Biochemist: The target is an EF-Tu-like domain-containing protein from Virgisporangium, possibly just one domain of it, and the binder is a nanobody.

Target sequence: MRGDHAAIVVGVGLFKRRSQELFSIPEPAAPQSAGFRLVVSDVFVIAQRGTVVTGTVEAGVLAMGARVTIERAGRPPLTAEVAAIEMVRRTVRSAAAGDSIGLLFKGLARGEVTAGDVVRT

Starting nanobody: QVQLVESGGGSVQAGGSLRLSCAASGYTSSLNGMGWFRQAPGKEREGVAALDIRDGTAYYADSVKGRFTVSLDNAKNTVYLQMNSLKPEDTALYYCAATRDPNTLLVFKEGYDYWGQGTQVTVSA

The predicted pose of the binder on its target:
Amino acid sequence: MRGDHAAIVVGVGLFKRRSQELFSIPEPAAPQSAGFRLVVSDVFVIAQRGTVVTGTVEAGVLAMGARVTIERAGRPPLTAEVAAIEMVRRTVRSAAAGDSIGLLFKGLARGEVTAGDVVRT
Amino acid sequence: QVQLVESGGGSVQAGGSLRLSCAASGYTSSLNGMGWFRQAPGKEREGVAALDIRDGTAYYADSVKGRFTVSLDNAKNTVYLQMNSLKPEDTALYYCAATRDPNTLLVFKEGYDYWGQGTQVTVSA
């Protein structure tokens, strides 16, 4: 009776409802020179929803819905879509340097990301 | 207030199984999530599994996915952690935690308001 096949078919999670209520603020074309960068600290799997990674933003700004590159040691990089951005006790539309966040990726399979991988734009 | 009481810890050989229970009592009607964390000596407390009480969505650390199952008995306000195929690296003090915050990912230990005192799980080779 593993979580993979236990009746974990629950409906829409909180991420989808909250994401639908938020609008991204366009990142200005301003003088910022570095894109988003976050080193993955931990990885979690949500049954039938996707993978969540955690980490602290090192640089740049990330908006919900963005496509990111995940750099993986010894493996080809991946592209993934950010479905939700969570801070402790808050769902947010964007995250910036210094923030400790969780990123939910749409459709990212288990085992595709490990701690130490780099999420960037 | 909410009180959390863990049970079911113990010693087992590698490959064995244990089932932890966490009974919640007190003002439980607005809890939104319950989860399991563990701490091995010299390591930080880490998330193991969690359950969104409202819709039943389960979260698992990648390291336990496929081996551990979190579940809820609504009638008893009790969350279970079924641990199968146990390994020596699963040895830790296991904590139950609960939160009322509707806006947190259940993966952040800092998002939890109520904590049990922990139950020891020891897995020998």

Where is the site?

Structural biologist: It spans the target's largely hydrophobic strand from Asp42 to Ile46, neighbouring strands, and a loop carrying Val88 and Arg89. Numbering is sequential along each chain, not by antibody convention. Every structure and binding effect here is computed rather than measured. Each step alters the template, meaning the best design so far.

Biochemist: In the nanobody's CDR3, Gly111 hydrogen-bonds through its backbone to target Arg89, which Tyr112 grazes. Is glycine 111 to tyrosine, with tyrosine 112 to aspartate, a predicted upgrade?

Structural biologist: No, a large downgrade, with no reliable pose. Bulk replacing glycine may crowd the loop, though either substitution could be responsible.

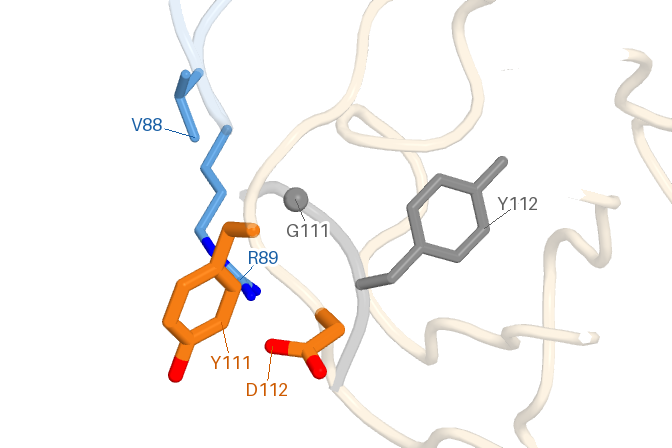
Glycine 111 to tyrosine and tyrosine 112 to aspartate, overlaid on the earlier pose near Val88 and Arg89, with old side chains gray, new ones orange and target residues blue. In every panel, a dashed line is a polar contact in that particular model; the text counts only contacts that most of the models share.

Biochemist: Binder Asp101 forms a salt bridge with target Arg89, and Phe108 rests on the target's Thr54, Met87, Val88, Ile101 and Gly102. Should aspartate 101 to tyrosine plus phenylalanine 108 to valine strengthen or weaken binding?

Structural biologist: They are predicted to weaken it greatly, leaving the pose uncertain. A charge pair and a broad hydrophobic contact are presumably lost together.

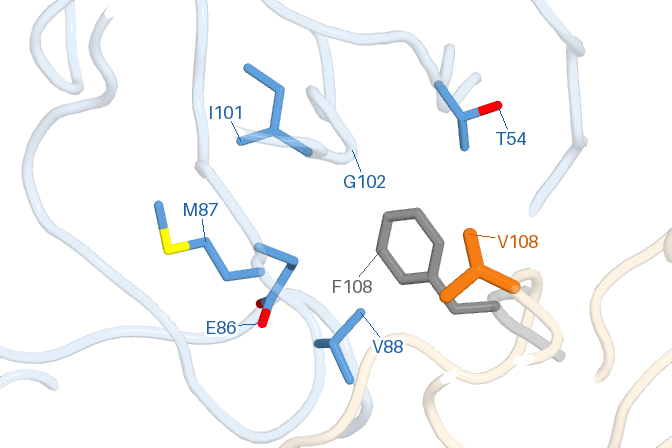
Phenylalanine 108 to valine, near target Thr54, Met87, Val88 and Ile101.

Biochemist: CDR3's Asn103 brushes the target's Glu86, Arg89, Arg90 and Thr91. How would you classify asparagine 103 to arginine?

Structural biologist: As enhancing predicted affinity, so it enters the template. The arginine only skims target Arg89, while binder Leu105 gains packing against target Val52. The benefit may be indirect.

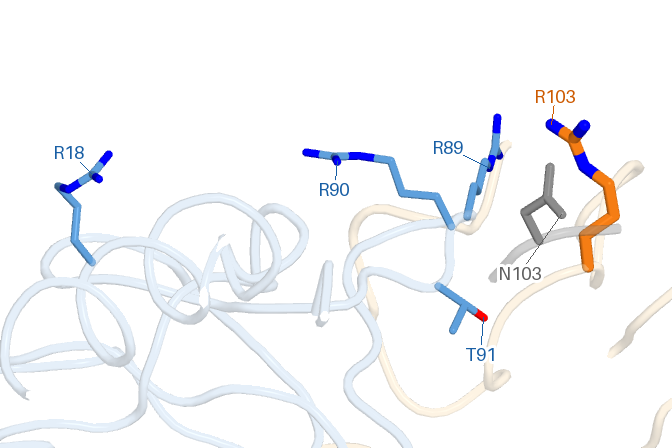
Asparagine 103 to arginine, near target Arg89, Arg90 and Thr91.

Biochemist: Besides that lightly engaged Arg103, CDR3 has Val107 against target Phe44. Would arginine 103 to leucine with valine 107 to alanine change binding?

Structural biologist: Yes, it is predicted to be far weaker, with no dependable pose. Alanine may be too small to cover Phe44, but its effect isn't isolated.

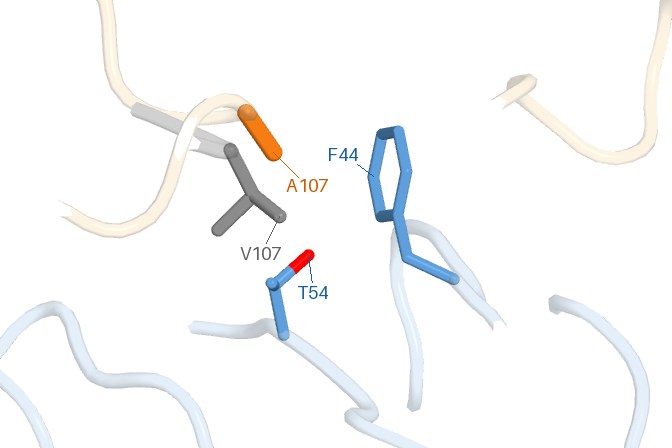
Valine 107 to alanine, near target Phe44 and Thr54.

Biochemist: Is valine 107 to tryptophan, at that same contact with Phe44, a predicted upgrade?

Structural biologist: No, a large downgrade, and the placement is unreliable. Tryptophan's fused rings may not fit this space.

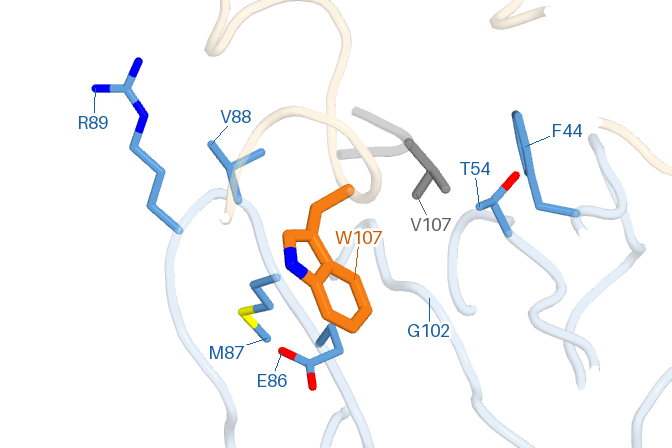
Valine 107 to tryptophan, overlaid on the earlier pose near target Phe44, Thr54 and Glu86.

Biochemist: In this template, binder Asp101 only grazes target Arg89. Does aspartate 101 to glutamine strengthen or weaken predicted binding?

Structural biologist: It weakens it sharply, and no convincing pose emerges. A negative charge near Arg89 seems to matter even without close contact.

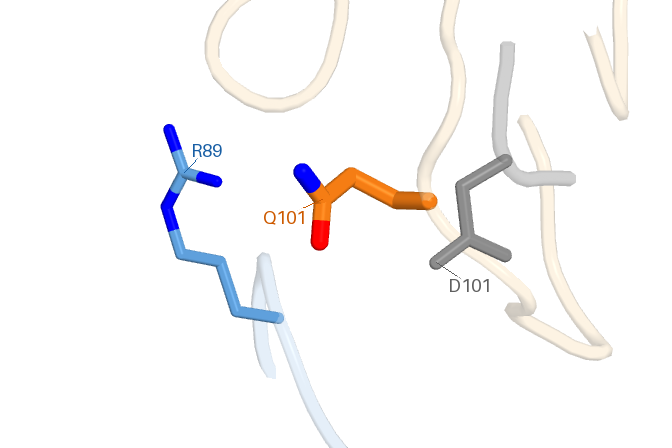
Aspartate 101 to glutamine, beside target Arg89.

Biochemist: CDR2's Tyr59 lies against target Ile46, and CDR3's Thr99 brushes target Arg89. How do you classify tyrosine 59 to lysine with threonine 99 to glutamine?

Structural biologist: As highly detrimental in the prediction, with no settled pose. Lysine may suit hydrophobic Ile46 poorly, though the glutamine could contribute.

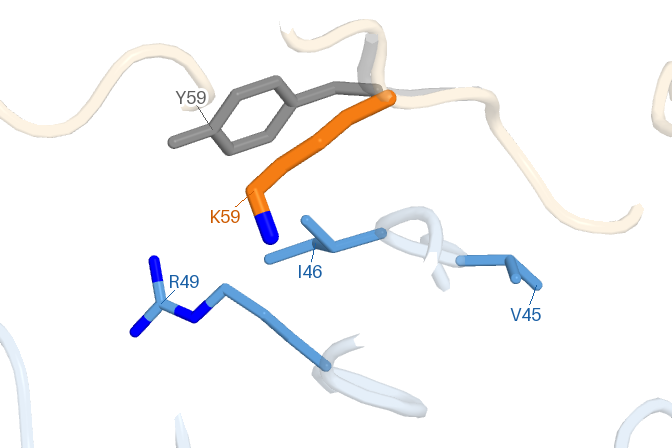
Tyrosine 59 to lysine, overlaid on the earlier pose near target Val45, Ile46 and Arg49.

Biochemist: CDR2's Ala58 lightly touches the target's Val45, Ile46 and Ala47, and binder Arg103 still skims Arg89. Would alanine 58 to leucine with arginine 103 to leucine make a difference?

Structural biologist: Yes, modelled binding is stronger, and both join the template. Leu58 makes a backbone hydrogen bond with Ala47, and Leu103 packs against Arg89, although the Leu105 contact with Val52 and the Gly111 bond to Arg89 disappear. Extended backbone pairing or relief of charge repulsion could explain it. Leu103 being tolerated here also points to Ala107 as the earlier problem.

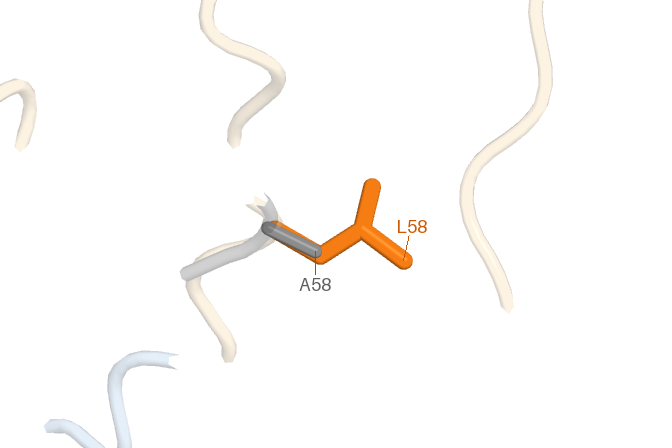
Alanine 58 to leucine, with no target residue close enough to draw.

Biochemist: Binder Gly111 now just brushes the target's Val88 and Arg89. Is glycine 111 to asparagine a predicted upgrade?

Structural biologist: No, a downgrade, even though asparagine packs against Arg89 and hydrogen-bonds with it. The contacts don't explain that; perhaps the loop needs glycine's backbone freedom.

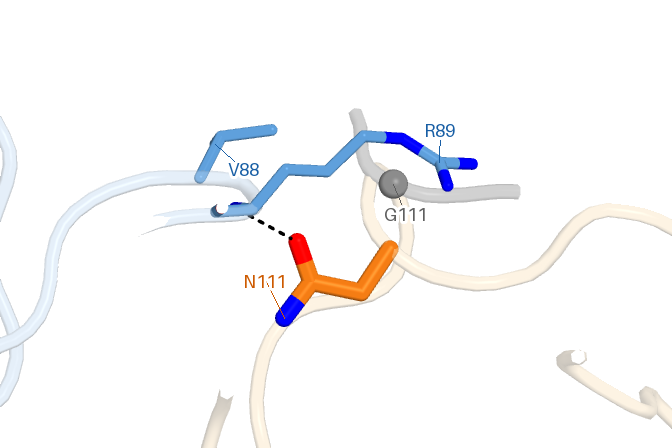
Glycine 111 to asparagine, near target Val88 and Arg89.

Biochemist: In CDR3, Leu103 leans on target Arg89, and Leu105 on the target's Glu86 and Leu104. Should leucine 103 to phenylalanine plus leucine 105 to serine strengthen or weaken binding?

Structural biologist: They are predicted to weaken it. Ser105 hydrogen-bonds to Glu86 and the Val88 backbone, but Phe103 only skims Val88 to Arg90. Elsewhere, binder Asp55 and Thr57 engage target Arg49, and binder Asp62 bonds to the target's Gly111. These polar gains apparently don't repay the lost packing.

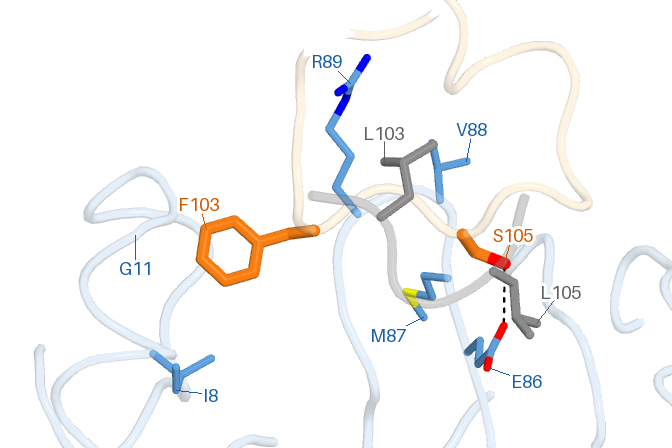
Leucine 105 to serine and leucine 103 to phenylalanine, with the old binder overlaid on the new pose near target Glu86, Val88 and Arg89.

Biochemist: Binder Asp101 has its salt bridge to target Arg89 here, and Gly111 brushes that loop. How would you classify aspartate 101 to glutamate with glycine 111 to tyrosine?

Structural biologist: As strongly detrimental to predicted affinity. Glutamate keeps the bridge, both new residues pack against Arg89, and binder Phe108 reaches target Thr54, but Leu58 loses its bond to Ala47. The added bulk may shift the nanobody.

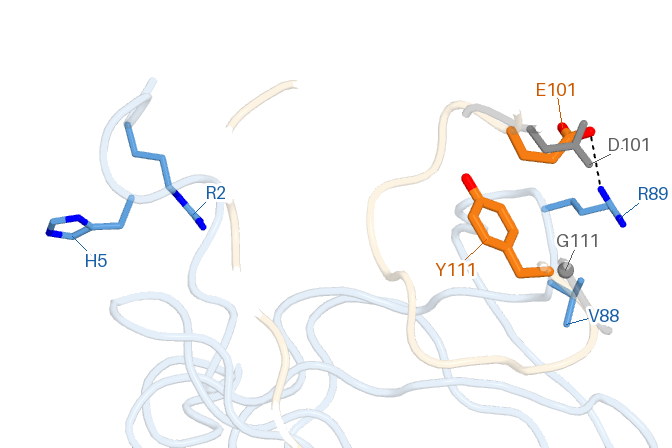
Glycine 111 to tyrosine and aspartate 101 to glutamate, near target Val88 and Arg89.

Biochemist: Binder Tyr59 still rests on target Ile46. Would tyrosine 59 to phenylalanine change anything?

Structural biologist: Yes, predicted binding is weaker. The ring stays on Ile46, while binder Leu105 and Phe108 gain packing on the target's Val52 and Thr54, respectively. The hydroxyl seems useful, but the contacts don't show why.

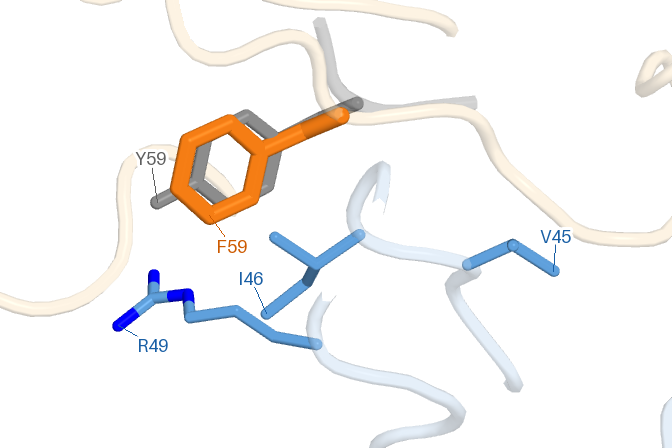
Tyrosine 59 to phenylalanine, near target Val45, Ile46 and Arg49.

Biochemist: Binder Leu105 sits against the target's Glu86 and Leu104. Is leucine 105 to aspartate a predicted upgrade?

Structural biologist: No, a large downgrade, without a trustworthy pose. Aspartate probably repels Glu86 while giving up packing.

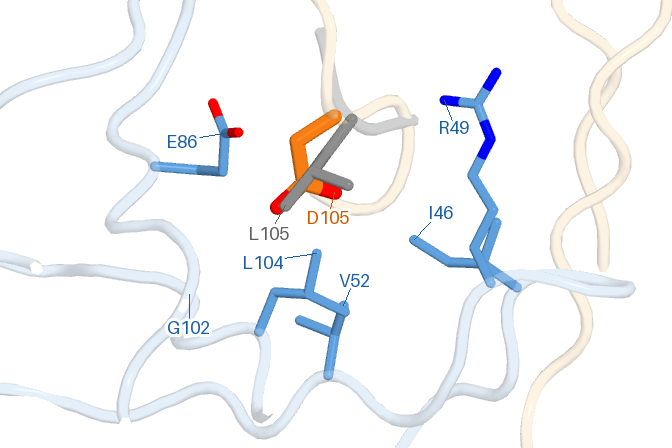
Leucine 105 to aspartate, near target Val52, Glu86 and Leu104.

Biochemist: Back at binder Asp101, paired with target Arg89, should aspartate 101 to threonine strengthen or weaken binding?

Structural biologist: It is predicted to weaken it greatly. Threonine makes no lasting contact with the target. As with glutamine, the missing charge is the likely cause.

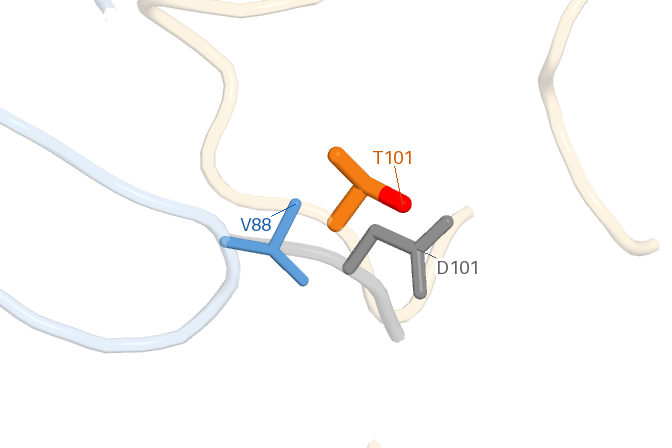
Aspartate 101 to threonine, with the old binder overlaid on the new pose near target Val88.

Biochemist: CDR3's Arg100 has no stable target contact, while Phe108 covers the target's Met87, Val88 and Ile101. How do you classify arginine 100 to serine with phenylalanine 108 to arginine?

Structural biologist: As very detrimental in the model, with an unresolved pose. Putting a charge on that hydrophobic patch is probably costly, though Arg100 might also support the loop.

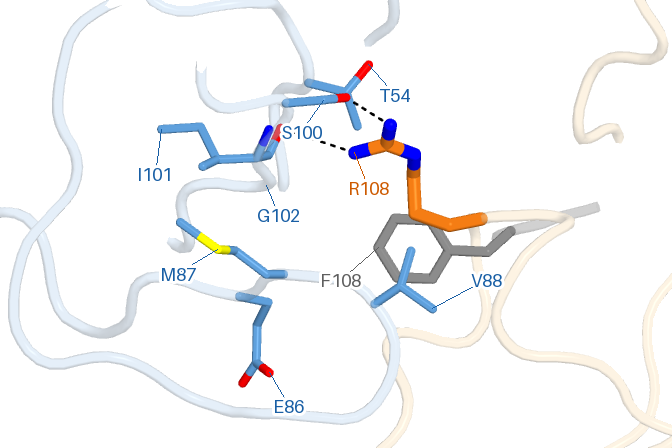
Phenylalanine 108 to arginine, near target Met87, Val88 and Ile101.

Biochemist: Binder Leu105 touches the target's Glu86 and Leu104, and Val107 touches Phe44. Would leucine 105 to histidine with valine 107 to tyrosine alter binding?

Structural biologist: Yes, it is predicted to be far stronger, and both enter the template. His105 packs against Glu86 and hydrogen-bonds to the target's Thr91 and Val88 backbone. Tyr107 spreads over the target's Phe44, Ile46, Val52, Thr54 and Gly102 and hydrogen-bonds to Glu86. Binder Asp62 also bonds to the target's Gly111 backbone. Both rings seem to combine packing with polar bonding, and tyrosine is slimmer than tryptophan, but neither earns the credit alone.

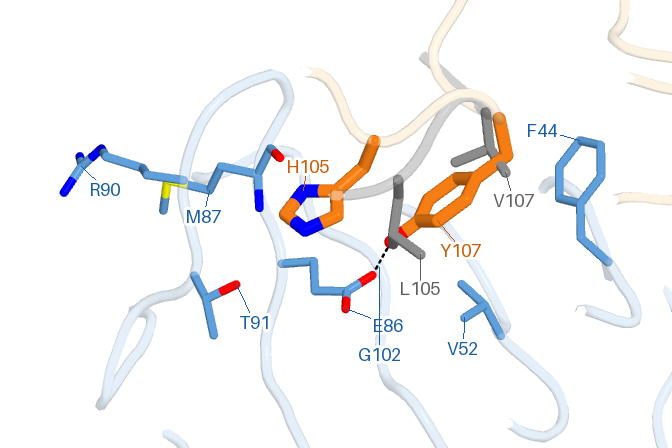
Leucine 105 to histidine and valine 107 to tyrosine, near target Phe44, Val52, Glu86 and Thr91.

Biochemist: Binder Phe108 now contacts the target's Glu86, Met87, Val88 and Ile101, and binder Glu110 contacts Val88. Is phenylalanine 108 to leucine with glutamate 110 to serine a predicted upgrade?

Structural biologist: No, a large downgrade. Leucine keeps only Met87 and Val88, serine hardly reaches Val88, and His105 loses its bond to Thr91. The smaller side chains probably underfill this surface.

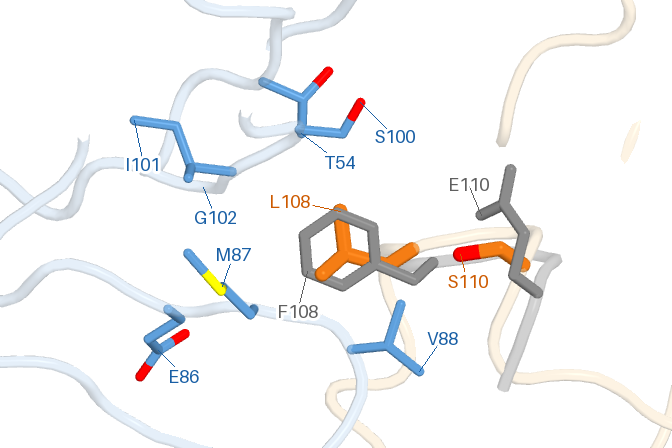
Phenylalanine 108 to leucine and glutamate 110 to serine, near target Met87, Val88 and Ile101.

Biochemist: Which design is best overall?

Structural biologist: The one carrying Leu58, Leu103, His105 and Tyr107. Its predicted binding is far better than the starting nanobody's, and its interface is confidently modelled.

Final nanobody: QVQLVESGGGSVQAGGSLRLSCAASGYTSSLNGMGWFRQAPGKEREGVAALDIRDGTLYYADSVKGRFTVSLDNAKNTVYLQMNSLKPEDTALYYCAATRDPLTHLYFKEGYDYWGQGTQVTVSA

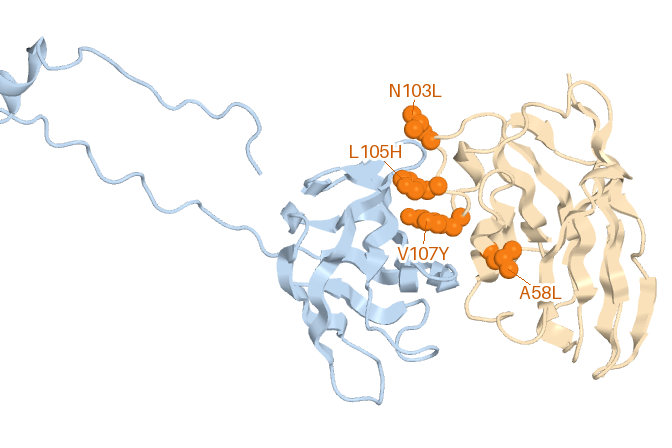
The final complex, with the target pale blue, the binder pale orange and side chains differing from the start as orange spheres.

Biochemist: What does this target want from a binder?

Structural biologist: The predictions favor backbone pairing of binder Leu58, Tyr60 and Asp62 with the target's Ala47, Val45 and Val43, with Tyr59 resting on Ile46. In CDR3, they favor aromatic Tyr107 and Phe108 over the hydrophobic surface around target Phe44 and Met87, and His105 offering packing and hydrogen bonds beside Glu86. Target Arg89 prefers acidic partners, Asp101 and Asp113, with Leu103 alongside, while binder Asp62 pairs with target Arg110.

They disfavor neutral residues at binder position 101, aspartate at 105, tryptophan at 107 and even phenylalanine at 59. Replacing the binder's Gly111 or Phe108 always fares worse, though Phe108 only ever changes alongside another residue. Extra contacts alone don't guarantee better predicted binding.